Mutational analysis of a minibinder against a Schlafen AlbA-2 domain-containing protein

Target sequence, from the Schlafen AlbA-2 domain-containing protein of Cyanophyceae: MINLETLDHWLLAPTETERLEFKEAKQQFNQTKLLKYCVALSNEGGGYIVLGVTDKRPRQVVGSQAWSTAEALNGIKADIFHKLRFRVDITELQHANGRVLVFDVPPRPVGQIGI

Starting minibinder, 67 residues: QVRFRSRSRFKFSEDQLDFFKELVKEPFDPDDLSSDGRRIGYGLRIERDKKTGEYYLTTYRYIKDDQ

Folding the sequences together gives this model.
């Protein structure tokens, strides 16, 4: 389960894994870039896209308003499934320094098209 | 210079070709860092199996020599 303890651990550890993508995305994040990262992470064995965190060291929470409504979150989940044929879990975290949005990308596409 | 590390391929049908052609035009940001401070870049590539005609998205990665 992804929670604030998970996030705090990620912020403290140096990222040496290709499976964590930190992006500030303070106001918005490009949907086409999101889909690219989902494909890339899925092909590399799965991973996480973390919005609202600095993409340079030191890793700091700055907050993100990307997909900030329930309608927007449901919309991007549906679009990911429609375009990529796999489901991505999305977790919102309310950190002391801002909102963090986490996309949990599975290791492989599901369905016949995305074997 | 390019280090290819895709463990699997994302197969897609021809009716999605125009969508994926646009998808692969977006460059990746080199946000990952190696343990020695080098940055890691990612790329997507559309490949077609010439024997079967099937389409795939593959991921490749490379290490950039910059700070």
């Amino acid at each position: 389960m992804i929670n604030l303890e998970t996030l705090d651990h990620w912020l403290l550890a140096p990222t040496e894994t290709e499976r964590l993508e930190f992006k500030e995305a303070k106001q918005q994040f490009n949907q086409t870039k999101l889909l690219k990262y989902c494909v890339a992470l899925s092909n590399e064995g799965g991973g996480y896209i973390v919005l609202g965190v600095t993409d340079k060291r030191p890793r700091q929470v700055v907050g993100s308003q990307a997909w900030s409504t329930a309608e927007a979150l449901n919309g991007i989940k549906a679009d990911i499934f429609h375009k990529l044929r796999f489901r991505v879990d999305i977790t919102e975290l309310q950190h002391a320094n801002g909102r963090v949005l986490v996309f949990d990308v599975p290791p492989r596409p599901v369905g016949q098209i995305g074997i | 210079q390019v280090r290819f590390r895709s463990r699997s391929r994302f197969k897609f049908s021809e009716d999605q070709l125009d969508f994926f052609k646009e998808l692969v035009k977006e460059p990746f940001d080199p946000d990952d860092l190696s343990s020695d401070g080098r940055r890691i870049g990612y790329g997507l590539r559309i490949e077609r199996d010439k024997k079967t005609g099937e389409y795939y998205l593959t991921t490749y990665r490379y290490i950039k020599d910059d700070q």

The site combined a target helix bearing T32, L35, K36, Y37, V39, A40 and N43, a patch around K83, L84 and F86, and a charged region including E16, E21, K23 and D55. The starting binder met this surface with its helix, the following loop and three strands. All structures and binding effects described here were predicted by computation, and none was measured.

1. The first variant changed F to Y at position 10 and S to A at position 35, and ranked far higher than the starting design. In the binder's first strand, F10 had rested against target L84 and F86, whereas Y10 lay against V39 and R108. In the loop, S35 had touched target E16, while A35 met P14, E18 and L20 and hydrogen-bonded through its backbone to R59. Tyrosine may have suited the polar surroundings of R108, and alanine the proline and leucine, but their contributions were not separated. This variant became the running best.

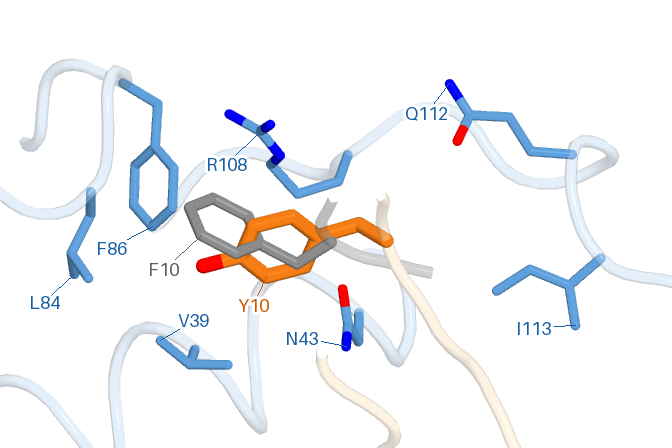
F to Y at position 10, with the old side chain in gray, the new one in orange and target residues, including V39, L84, F86 and R108, in blue. In every panel, a dashed line is a polar contact in that particular model; the text follows the consensus of the predictions, so the two can differ.

2. With F to L at position 4 and E to V at position 26, the modelled interaction became stronger. Binder position 4, in the first strand, had no stable target contact in either form. In the loop, V26 kept the glutamate's contacts with target T32 and K33 and its backbone hydrogen bond to K36. The contacts did not explain the gain, especially as binder R38 lost a salt bridge to target E16. Both mutations were carried forward.

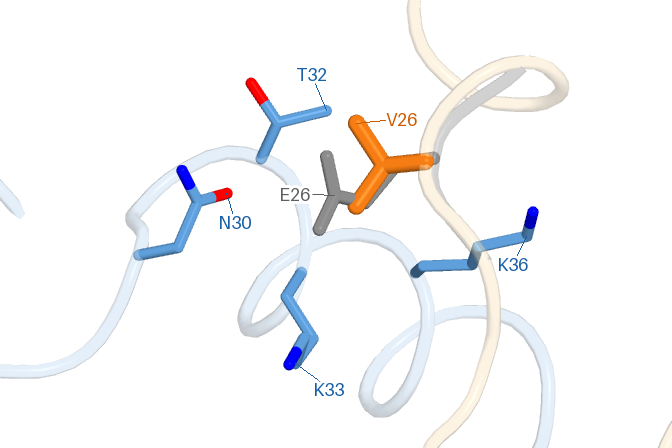
E to V at position 26, beside target N30, T32, K33 and K36.

3. A variant with Y to E at position 42 and T to D at position 59 was predicted to bind far worse than the running best. In the binder's second strand, Y42 had hydrogen-bonded to target E21 and covered Y37 and A40; E42 made no lasting contact. In the third strand, D59 gave up the threonine's hydrogen bond to target N43 and sat near E44. The binder shifted, plausibly because two added carboxylates faced an already acidic surface. Neither mutation was kept.

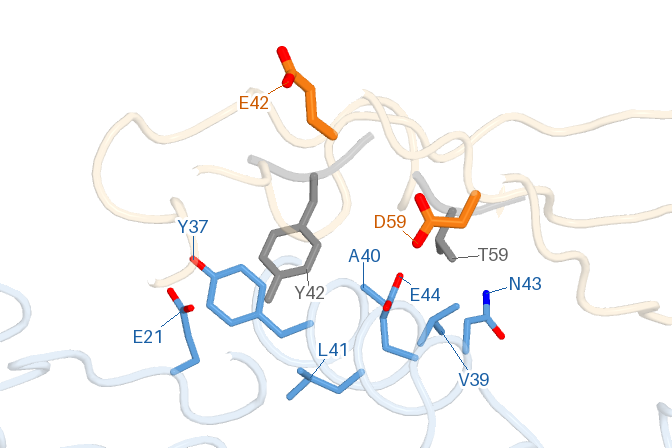
Y to E at position 42 and T to D at position 59, with target E21, Y37, A40, N43 and E44.

4. Changing K to R at position 11 and F to L at position 19 lowered the ranking. Binder strand position 11 still touched target I113. In the helix, F19 had spanned target L35, K83 and L84, but the smaller leucine reached only K83, suggesting a cost in hydrophobic coverage. The pair was dropped.

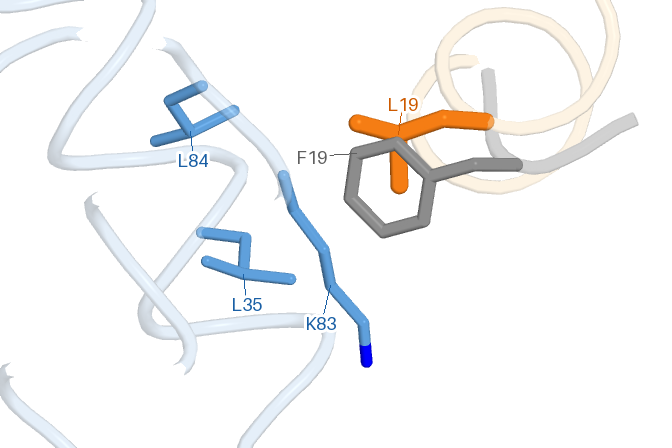
F to L at position 19, near target L35, K83 and L84.

5. The combination of V to M at position 26 and F to M at position 28 underperformed severely in silico and was discarded. These binder loop residues had lain along the target helix, V26 against T32 and K33, and F28 against K36, Y37 and A40. The variant could not be placed reliably, so its contacts were unknown. Flexible methionines may have been poor substitutes for a branched side chain and a flat ring.

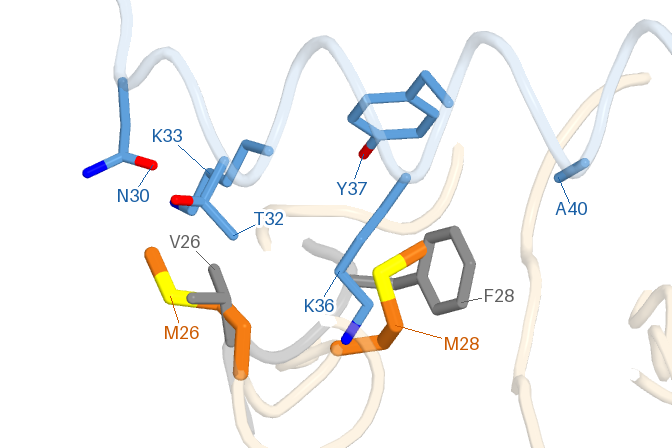
V to M at position 26 and F to M at position 28, with target T32, K33, K36, Y37 and A40.

6. Mutating Q to N at position 16 and L to F at position 44 was expected to reduce affinity greatly. Binder helix residue Q16 had hydrogen-bonded to the backbone of target K83; the shorter asparagine bonded to H82 instead. In the second strand, F44 touched target V39 as well as K36. The binder moved, and its S6 and S8 lost hydrogen bonds to target E44 and N43. Either shorter reach or extra bulk could have caused the shift, and both mutations were rejected.

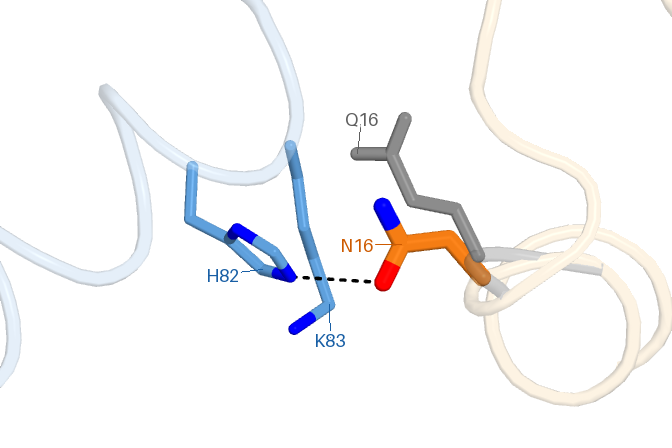
Q to N at position 16, near target H82 and K83, with the old binder superimposed on the new pose.

7. Introducing F to W at position 20 and L to F at position 57 left the ranking about the same. Binder helix position 20 exchanged target L84 for V39, which position 57 in the third strand touched before and after. The larger aromatic groups seemed to be accommodated without net benefit, and the running best stood.

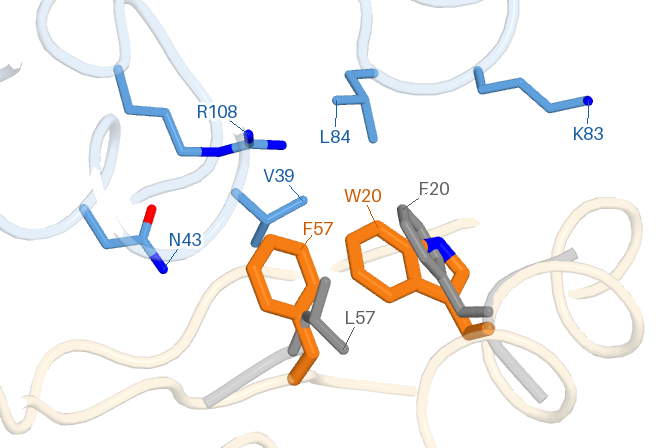
F to W at position 20 and L to F at position 57, with target V39, N43 and L84.

8. The modelled interaction weakened sharply with D to Q at position 32 and L to H at position 33. Binder loop residue D32 had formed a salt bridge with target K23 and a hydrogen bond with Y37, despite lying near acidic E21 and D55. Q32 bonded to the backbone of target F22 instead, while H33 lost the leucine's contacts with D55 and only grazed R59. Any relief of repulsion was apparently outweighed by lost anchoring, and the variant was set aside.

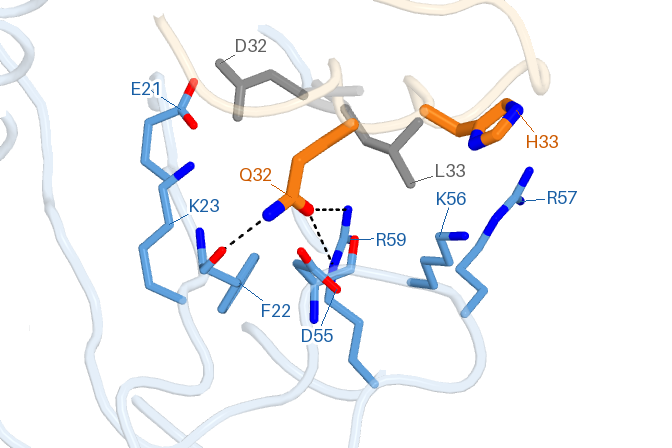
D to Q at position 32 and L to H at position 33, among target E21, F22, K23, D55 and R59.

9. The variant carrying L to Y at position 23 and V to A at position 24 ranked far lower and was not retained. In the binder helix, L23 had fitted against target T32, L35 and K36, and both positions had made backbone hydrogen bonds to K36. No dependable arrangement emerged for the new complex. Tyrosine may have been too bulky there, although an effect of the alanine could not be excluded.

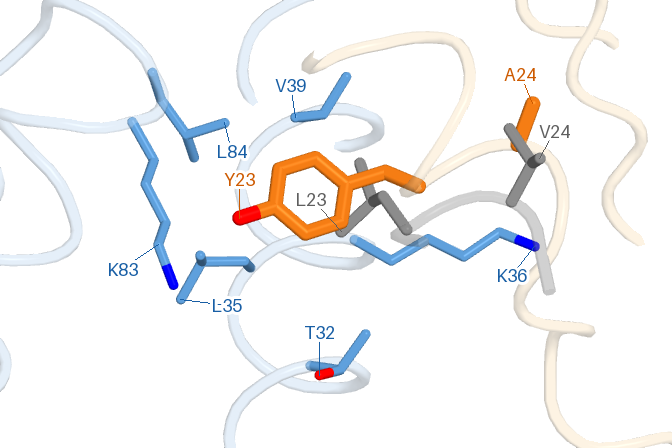
L to Y at position 23 and V to A at position 24, beside target T32, L35 and K36.

10. After L to K at position 33 and A to K at position 35, predicted binding was much worse. Binder L33 had engaged target D55, and A35 had nestled against P14, E18 and L20. K33 found no stable partner, K35 merely brushed target R57, and the loop's backbone hydrogen bonds to R59 disappeared. Despite the acidic residues nearby, close fit seemed to matter more than added positive charge. The running best was unchanged.

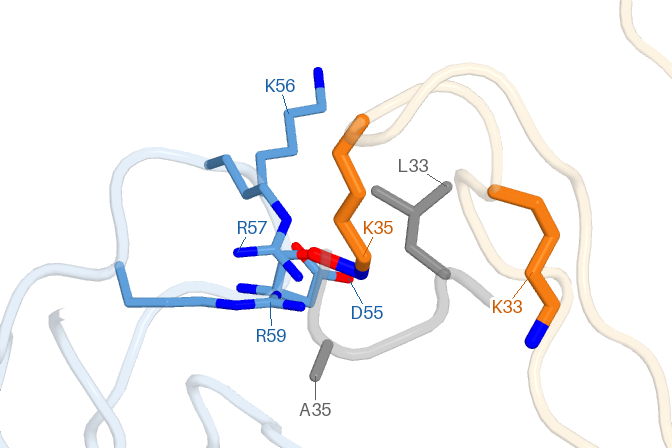
L to K at position 33 and A to K at position 35, near target D55, R57 and R59, with the old binder overlaid on the new pose.

11. A variant with F to M at position 20 and V to W at position 24 performed comparably to the running best in silico. In the binder helix, M20 lost the ring's contact with target L84 and scarcely reached K83. W24 preserved the hydrogen bond to target K36, as was reasonable for a bond made by the backbone. Neither mutation was adopted.

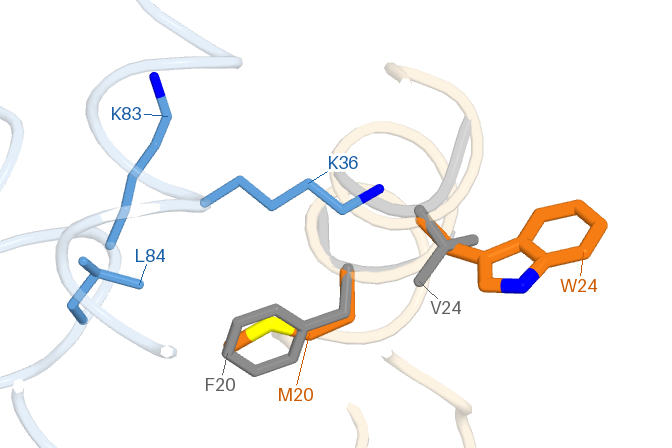
F to M at position 20 and V to W at position 24, with target K36, K83 and L84.

12. Together, R to K at position 9 and K to Y at position 25 were expected to reduce affinity. Binder strand residue R9 and helix residue K25 had made only glancing contacts, with target G111 and K36 respectively, and their replacements made no stable ones. Binder F20 and L57 also parted from target L84 and V39, so the cost may have been indirect. The pair was not kept.

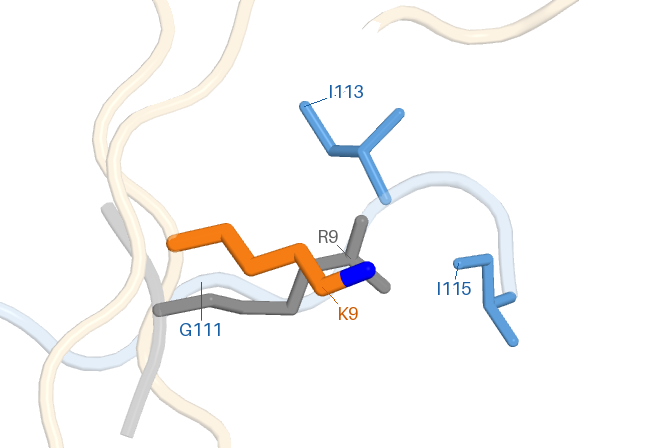
R to K at position 9, near target G111, I113 and I115.

13. Predicted binding was essentially unchanged by F to Y at position 19 and F to W at position 28. Binder Y19 retained target L35 and K83 but not L84, and W28 covered K36, Y37 and A40 as phenylalanine had. Keeping both rings apparently preserved enough packing, but the variant did not replace the running best.

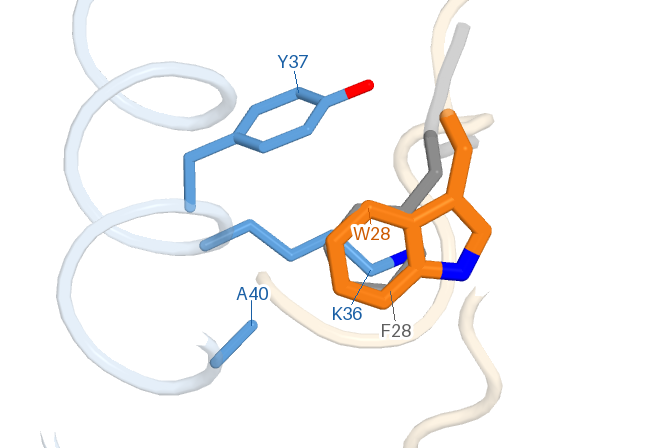
F to W at position 28, beside target K36, Y37 and A40.

14. Changing E to T at position 22 and F to S at position 28 made the modelled interaction far weaker. Binder helix position 22 lost only a marginal contact with target T32. S28 hydrogen-bonded to target K36 but no longer covered Y37 and A40, and binder L23 and V24 lost their backbone bonds to K36. This was consistent with variants 5 and 13 in suggesting a need for a ring at position 28, though none tested it alone. Both mutations were dropped.

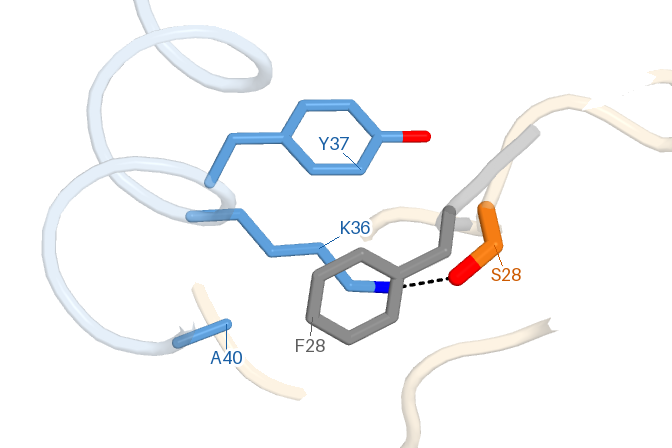
F to S at position 28, beside target K36, Y37 and A40.

15. With D to E at position 15 and D to A at position 31, the design ranked far below the running best. Binder helix residue D15 had formed a salt bridge with target R85, which glutamate did not maintain despite its identical charge. In the loop, A31 lost a slight contact with target D55, and neighbouring binder D32 lost its bonds to target K23 and Y37. Either disruption could have contributed, and the variant was discarded.

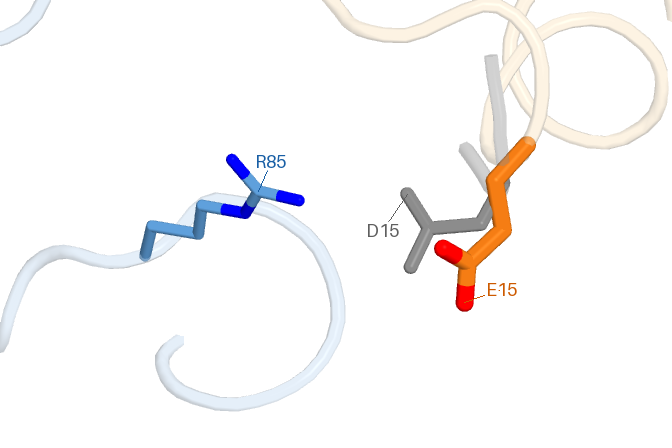
D to E at position 15, with target R85.

16. The variant with Y to Q at position 10 and F to Y at position 19 outperformed the running best in silico. Binder Y10 had hydrogen-bonded to target R108. Q10 still touched R108 but bonded to S42 and N43, and binder R9 gained a backbone bond to R108. Y19 kept target L35 and K83 while losing L84, as in variant 13. An amide can both donate and accept hydrogen bonds, making glutamine a plausible source of the gain, although it was not tested alone. Both mutations were kept.

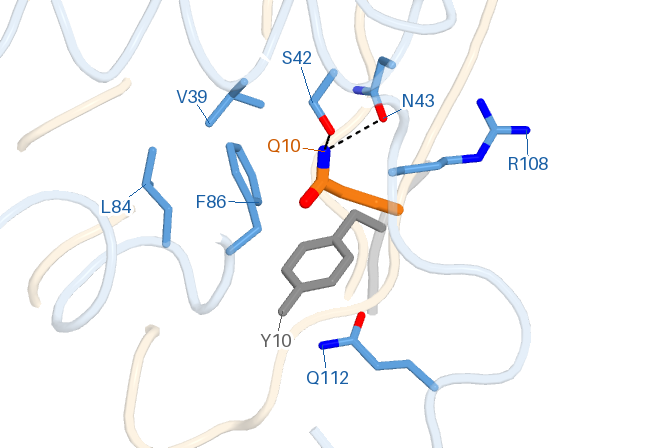
Y to Q at position 10, among target V39, S42, N43 and R108.

Variant 16 was the best overall. It differed from the start at binder L4, Q10, Y19, V26 and A35, ranked far higher, and had a confidently predicted interface.

Final sequence: QVRLRSRSRQKFSEDQLDYFKELVKVPFDPDDLSADGRRIGYGLRIERDKKTGEYYLTTYRYIKDDQ

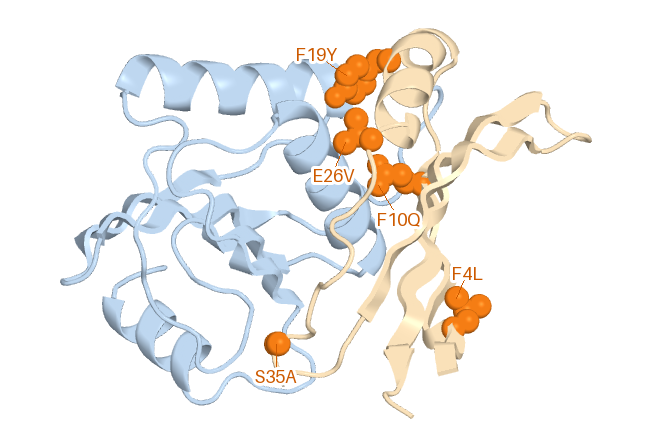
The final complex, with the target in pale blue, the binder in pale orange and side chains that differ from the start as orange spheres.

Although mutations were always paired, the predictions favored a recognizable pattern. Along the target helix from T32 to A40, they favored hydrophobic coverage by binder L23, V26, an aromatic residue at position 28, and Y42, with backbone hydrogen bonds to target K36. Near target K83 and R85, they favored a ring at binder position 19, the reach of Q16 and the salt bridge of D15. Around target S42, N43 and E44, they favored neutral hydrogen-bonding residues, namely binder S6, S8, Q10 and T59. In the binder loop, the preferred arrangement had D32 paired with target K23, L33 beside target D55, and a small A35 against target P14, E18 and L20. Binder positions 20, 24 and 57 tolerated some other hydrophobic side chains. The predictions disfavored variants that put acids at binder positions 42 and 59 or lysines at 33 and 35, removed the ring at 19 or 28, or altered the length of the polar side chain at 15 or 16.